Designing a minibinder for glycine cleavage system H protein

How does a small helical protein grip a surface where acids and greasy side chains sit side by side? That is the problem posed by this site on glycine cleavage system H protein. Its carboxylates are comfortable in water, and a binder that covers the hydrophobic groups among them must make up for any hydration it strips away.

The target sequence is: MAKVGKYDLPDDLHHHKGHMWARLEGDILVVGLNDFAQQLAGEVSFVELPMEGDEVKQDEVVGTIETGKWVQKVCAPVAGAITEVNTELEDEATLINTDPYGDGWIFKMTISDKSEIGQLMQGEAAVEWLKKEIAEHEPK

The starting binder, 84 residues long, is: SGYTLEEMKRLALEAYEEFPLKAAFKKAKRLLFETPGLTEDEIERFFDYVERLFRASDDPDREKVLRALAEIRARSLERKRRRQ

All structures here are computed, and the effect of each substitution is inferred from those predictions rather than measured.

Two binder helices face the target. On helix 2, K22 and F25 lie against target M51, K26 meets target E48, and R30 and F33 cover target F46. Salt bridges join K22 to target D54 and R30 to target E66. On helix 4, K64 and V65 also touch target M51, with K64 pairing with target D54, and E71 sits near target E52. Farther along, R75 and R79 reach target T87, E90 and D91 between them. This design is our first running best.

1. Before R30V+R79D goes on the order sheet, does it hurt predicted binding? Yes, binding is expected to suffer badly. Binder R30 pairs with target E66, and binder R79 with target E90 and D91. Valine removes one positive charge and aspartate reverses the other, a likely liability among acids. The variant has no reliable placement on the target, so we cannot inspect its contacts or divide the blame.

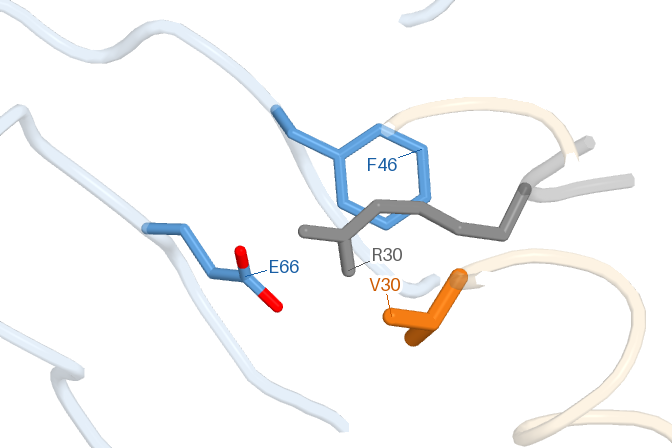
R30V beside target F46 and E66, with the old side chain in gray, the new one in orange and target residues in blue. The close-ups each come from a single predicted structure, whose polar contacts are dashed; the text follows the consensus of the predictions, so the two can differ.

2. If K29A+F33H goes into helix 2, is the modelled complex more or less stable? More stable, and both substitutions enter the running best. Binder K29 only grazes target L49, and alanine makes no consistent contact. H33 keeps phenylalanine's contact with target F46 and adds a hydrogen bond to the backbone of target S45. Elsewhere, binder I72 settles against target E90, while R79 trades its bridge to target D91 for a backbone hydrogen bond at target T87. A ring that both packs and hydrogen bonds is an appealing explanation, but neither substitution is tested alone.

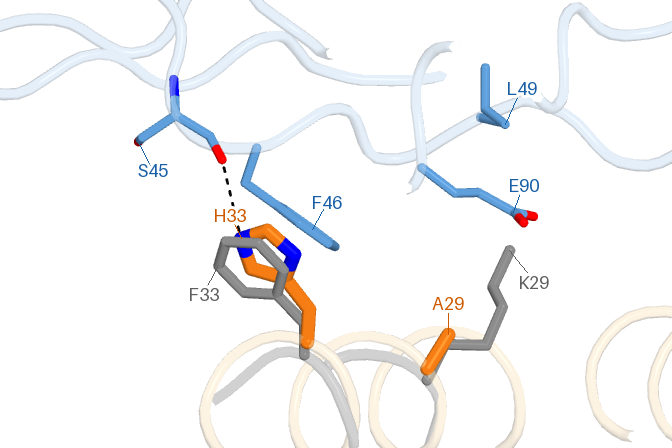
K29A+F33H with target S45, F46, L49 and E90.

3. Does K26P+R79P impair binding? Yes, predicted binding is severely impaired. In the running best, K26 rests on target E48, and R79 engages target T87, E90 and D91; the variant finds no convincing bound arrangement. Proline lacks the backbone NH that a helix uses for hydrogen bonding, so these substitutions may distort both binding helices as well as removing two positive charges.

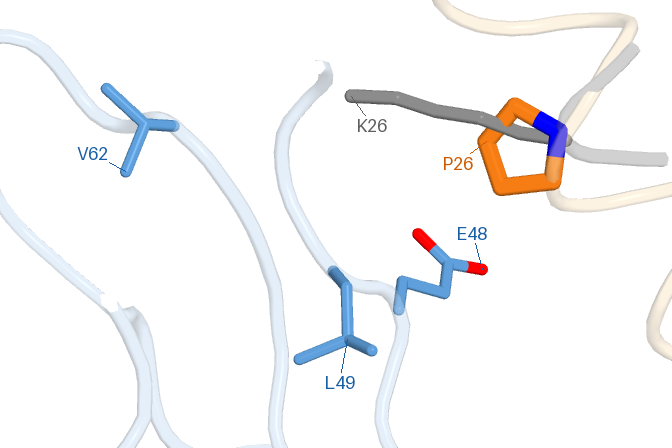
K26P with target E48, L49 and V62.

4. Suppose we order I72S: should we expect it to hurt binding? No, it is essentially neutral in the prediction, and the running best keeps isoleucine. On helix 4, I72 leans on target E90, whereas the small, polar serine has no lasting contact. That particular contact apparently contributes little.

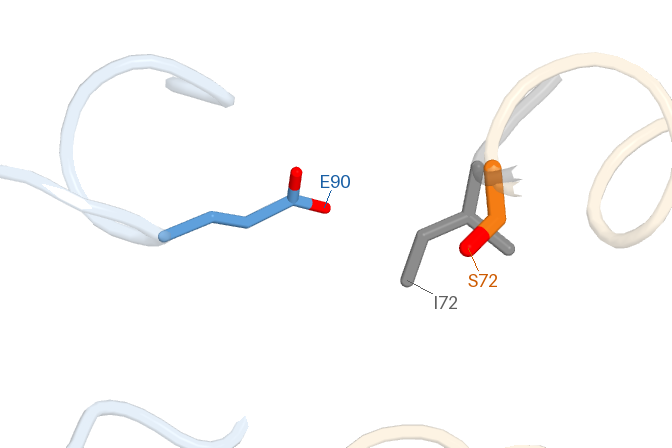
I72S beside target E90.

5. With I72L instead, is the complex more or less stable? It is computed to be more stable, and L72 is carried forward. Leucine has the same atoms as isoleucine but branches farther from the backbone, and here it only brushes target E90. The contacts do not explain the gain. Leucine's greater preference for helices may contribute, but that is conjecture.

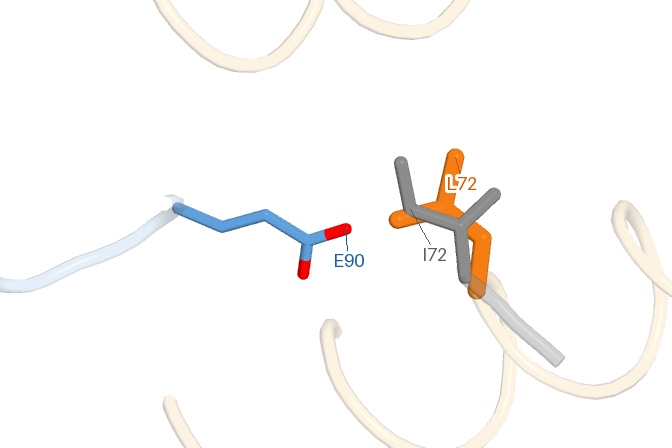
I72L beside target E90.

6. Does K22M weaken the predicted binding? Yes, greatly, so lysine stays. On helix 2, K22 touches target M51 and D54 and forms a salt bridge with the latter. Methionine preserves only the contact with M51. Binder E71 also ceases to crowd target E52, but any relief is insufficient. The likely lesson is that hydrophobic contact cannot replace the charge pair at this position.

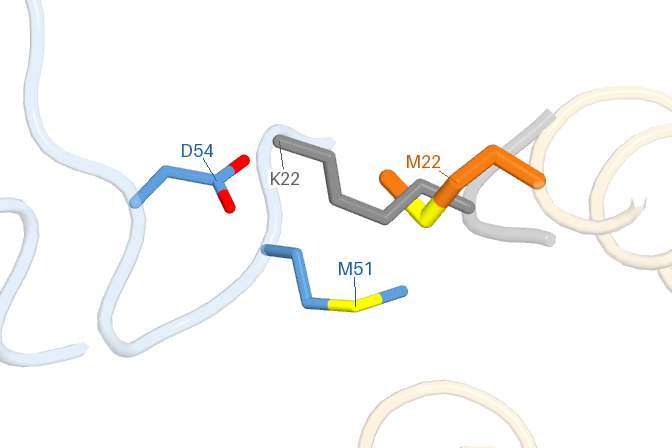
K22M with target M51 and D54.

7. Before we write down R30E, tell me: does it cost us binding? Yes, modelled binding suffers heavily, and the variant is dropped. Glutamate still lies against target F46, but it sets a negative charge beside target E66, where arginine makes a salt bridge. Attraction presumably turns into repulsion, and a new hydrogen bond from binder K26 to the backbone of target V62 does not compensate.

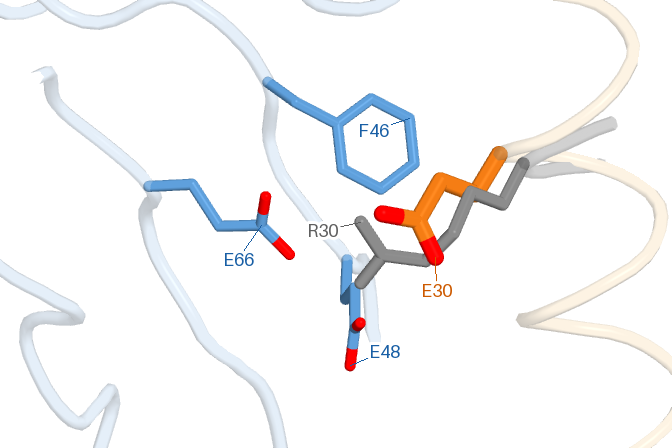
R30E with target F46, E48 and E66.

8. If K22R+R30H goes in, which way does stability move? The predicted complex is far less stable. Binder R22 retains the bridge to target D54 but loses lysine's packing against target M51 and D54. Binder H30 stays on target F46 and offers target E66 a hydrogen bond in place of a salt bridge. Histidine is mostly uncharged at neutral pH, and arginine is shaped differently from lysine, so either substitution could be responsible.

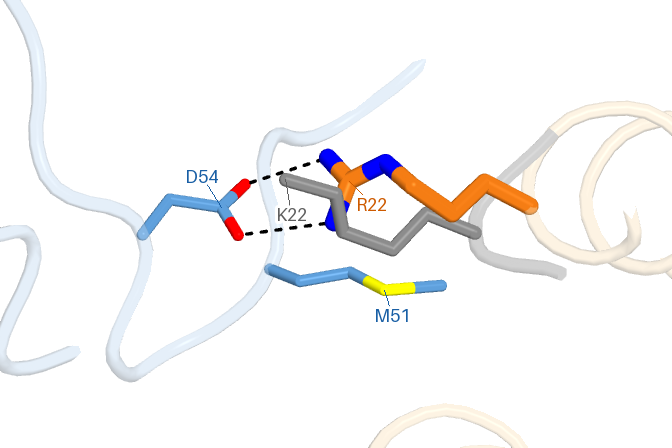
K22R with target M51 and D54.

9. Does K22D+A68Y impair binding to the target? Yes, the prediction is far worse. Aspartate puts an acid where binder K22 pairs with target D54. On helix 4, tyrosine puts a large ring where A68 just reaches target M51. Repulsion and crowding are both plausible, but the variant's position on the target is too uncertain to confirm either.

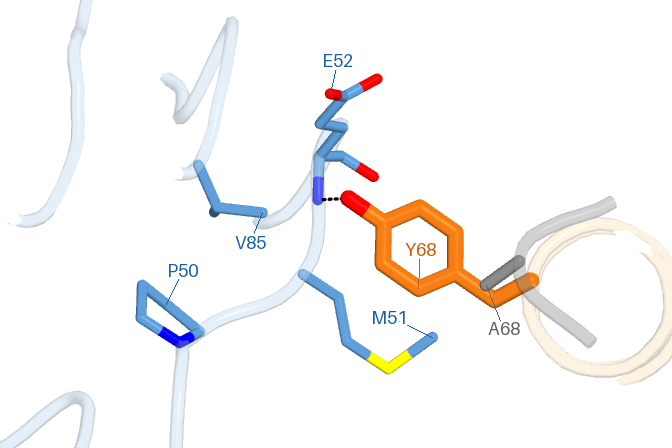
A68Y with target P50, M51, E52 and V85.

10. Would ordering K64L set binding back? No, it is predicted to be essentially neutral, and the running best retains K64. This helix 4 lysine touches target M51 and G53, hydrogen bonds to the G53 backbone and bridges to D54. Leucine gives up the polar bonds but nestles against all three residues. Meanwhile, binder K26 gains a backbone hydrogen bond at target V62, and R79 gains packing on target E90 and a bridge to D91. These gains may offset the loss, or this bridge may simply matter less than the one from K22.

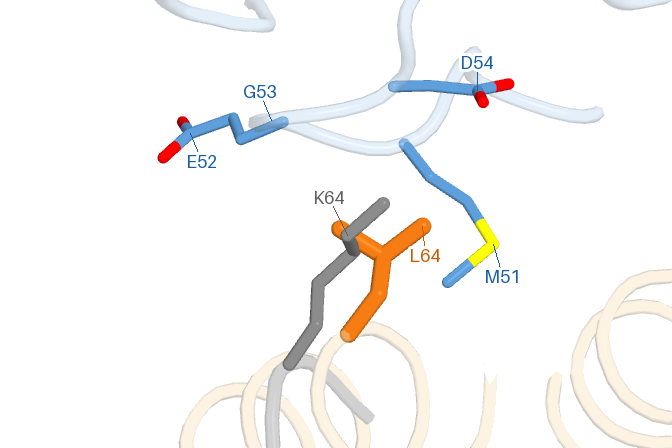
K64L with target M51, E52, G53 and D54.

11. Put K26Y into helix 2: is the complex more or less stable? More stable in the prediction, and Y26 joins the running best. Tyrosine maintains the contact with target E48 and adds a hydrogen bond to the backbone of target L49. Notice that the lysine, although next to an acid, has no salt bridge to lose. A broad ring with a hydrogen-bonding tip seems to use this spot better.

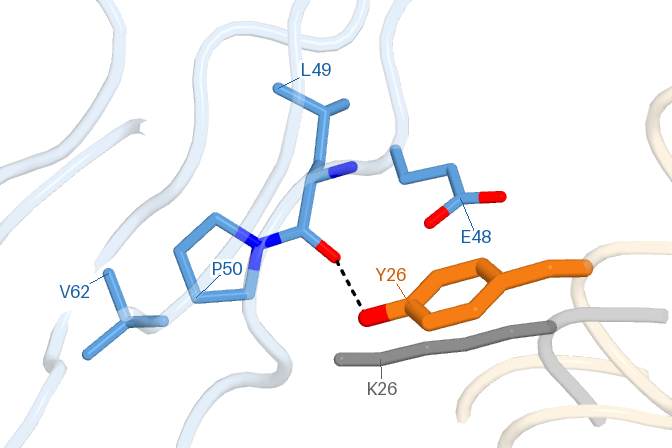
K26Y with target E48, L49, P50 and V62.

12. Does F25Y+E71G impair binding? No, it improves predicted binding, and the pair is carried forward. On helix 2, Y25 rests against target M51 just as phenylalanine does. On helix 4, glycine makes no persistent contact, but it removes the carboxylate that sits near target E52. Relief of repulsion is a reasonable reading, though we cannot separate it from an effect of the tyrosine.

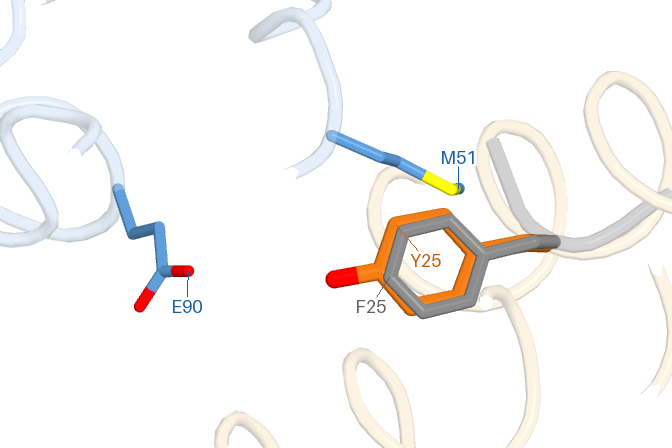
F25Y with target M51 and E90.

13. Before R30A goes on order, does it hurt? Yes, computed binding suffers, and arginine stays. In the running best, R30 now bridges to both E48 and E66 of the target while lying against F46. Alanine still touches F46 but can pair with neither acid, which suggests that much of arginine's value lies in its charged tip.

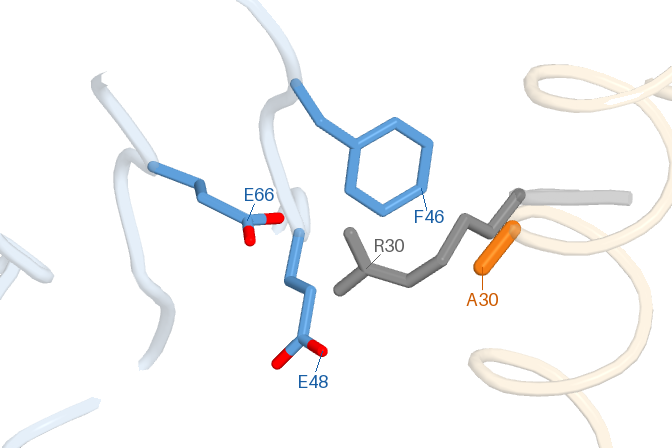
R30A with target F46, E48 and E66.

14. Would R30Y+R75H leave the complex more or less stable? Much less stable, as modelled. Binder Y30 keeps target F46 but loses both salt bridges. Binder H75 gives up arginine's contact with target T87 and bridge to E90, instead touching E90 and D91 and hydrogen bonding to D91. Binder R79 regains its bridge to target D91 but loses its bond to T87, and packing lapses between Y26 and target L49 and between A68 and target M51. Lost charge probably matters, though the share due to R75H is unknown.

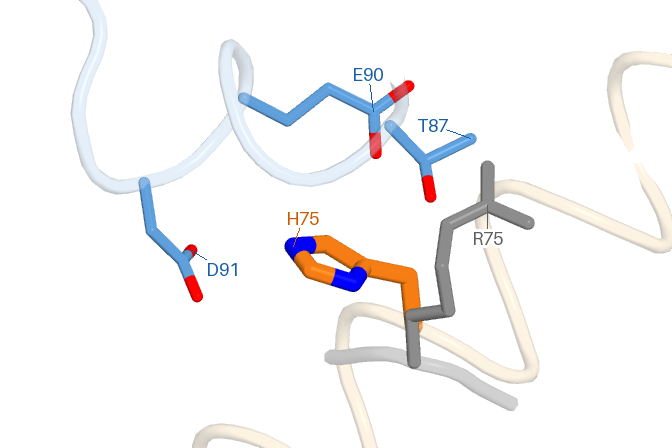
R75H with target T87, E90 and D91.

15. Does R79Y impair binding? Yes, predicted binding is impaired, and the running best is unchanged. Near the end of helix 4, tyrosine preserves the contact with target D91 but loses arginine's bridge to target E90 and its hydrogen bond to the T87 backbone. This acidic patch appears to prefer a long, positive hydrogen-bond donor to an aromatic ring.

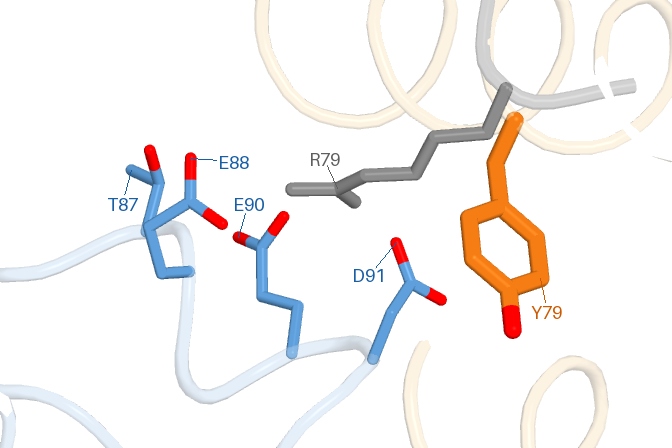
R79Y with target T87, E88, E90 and D91.

16. If we order K64L+A68V, should we expect binding to suffer? No, the prediction is about level, and neither substitution is kept. Binder L64 again exchanges the bridge to target D54 for packing across target M51, G53 and D54. Binder V68 touches target M51, as alanine now does, and binder Y26 also reaches it. The region seems to tolerate somewhat more hydrophobic bulk without rewarding it.

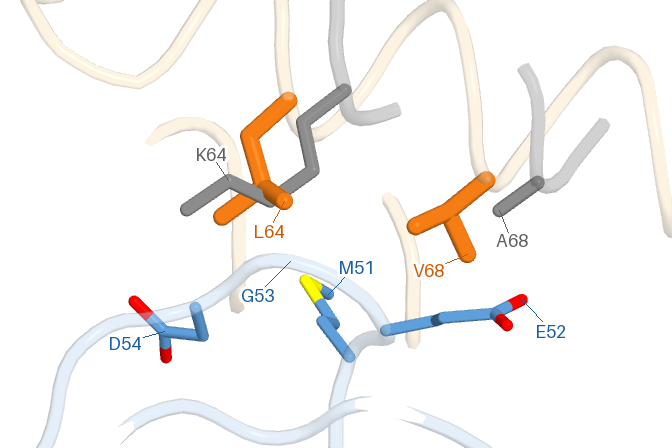
K64L+A68V with target M51, E52, G53 and D54.

17. With Y26G+R30D in the binder, is the complex more or less stable? It is predicted to be far less stable, with no trustworthy bound geometry. Glycine removes the ring that meets target E48 and L49, and may loosen helix 2. Aspartate reverses the charge that pairs with target E48 and E66. Two neighbouring footholds are probably compromised together.

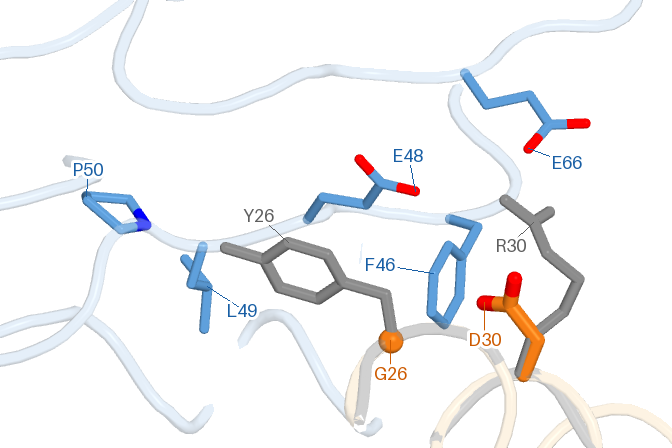
Y26G+R30D laid onto the earlier design's pose, with target F46, E48, L49, P50 and E66.

18. Does R30N+H33K impair binding? Yes, computed binding falls sharply, and the running best stands. Binder N30 touches target F46 without bridging to E48 or E66. Binder K33 keeps the backbone hydrogen bond to target S45 but loses the contact with F46, and binder K64 no longer packs against target M51 and D54. Net charge is roughly unchanged, which suggests that the placement of charge and packing matters more than the total.

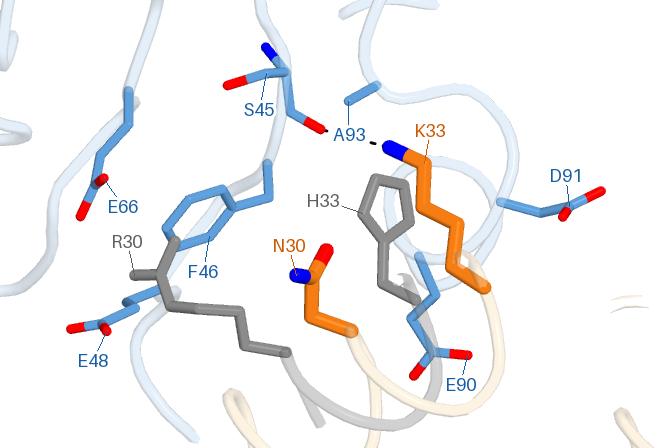
R30N+H33K with target residues including S45, F46, E48 and E66.

The best design overall comes from variant 12 and carries F25Y+K26Y+K29A+F33H+E71G+I72L. It is predicted to bind far better than the start, with a confidently modelled interface.

Its sequence is: SGYTLEEMKRLALEAYEEFPLKAAYYKAARLLHETPGLTEDEIERFFDYVERLFRASDDPDREKVLRALAGLRARSLERKRRRQ

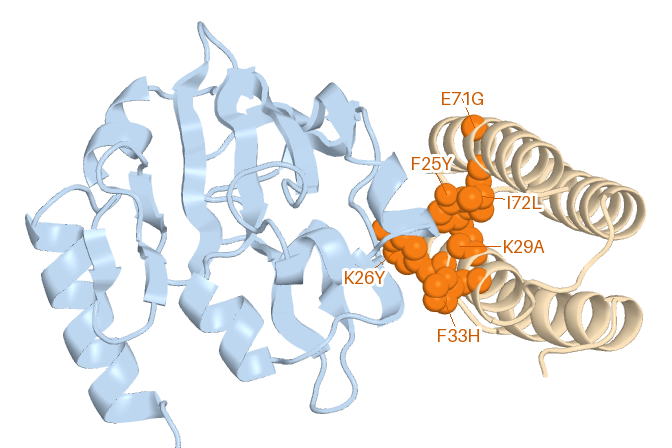
The whole final complex, with the target in pale blue, the binder in pale orange and side chains that differ from the start as orange spheres.

So what does this target want from a binder? The predictions favor long, positive side chains placed where they can pair with its acids: binder K22 with target D54, R30 with target E48 and E66, and R79 with target E90. Every single substitution tried at these positions lowers predicted binding, even though some packing survives. Binder R75 and R83 also bridge to target E90 and D91 respectively in the final model, but their individual worth is untested.

Between the charges, the predictions favor side chains that both pack and hydrogen bond to the target backbone. Binder Y26 at target L49 is the clearest case, and H33 at target S45 belongs to a favorable pair. Target F46 is covered by binder A29, R30 and H33, and target M51 by binder K22, Y25, K64, V65 and A68. Leucine is preferred at binder position 72, for reasons the contacts leave open, while position 64 accepts lysine or leucine.

The predictions argue against binder acids facing target acids, and against exchanging the key salt bridges for packing alone. More tentatively, since the evidence comes from paired substitutions, they also discourage prolines in the binding helices and a large ring at binder position 68.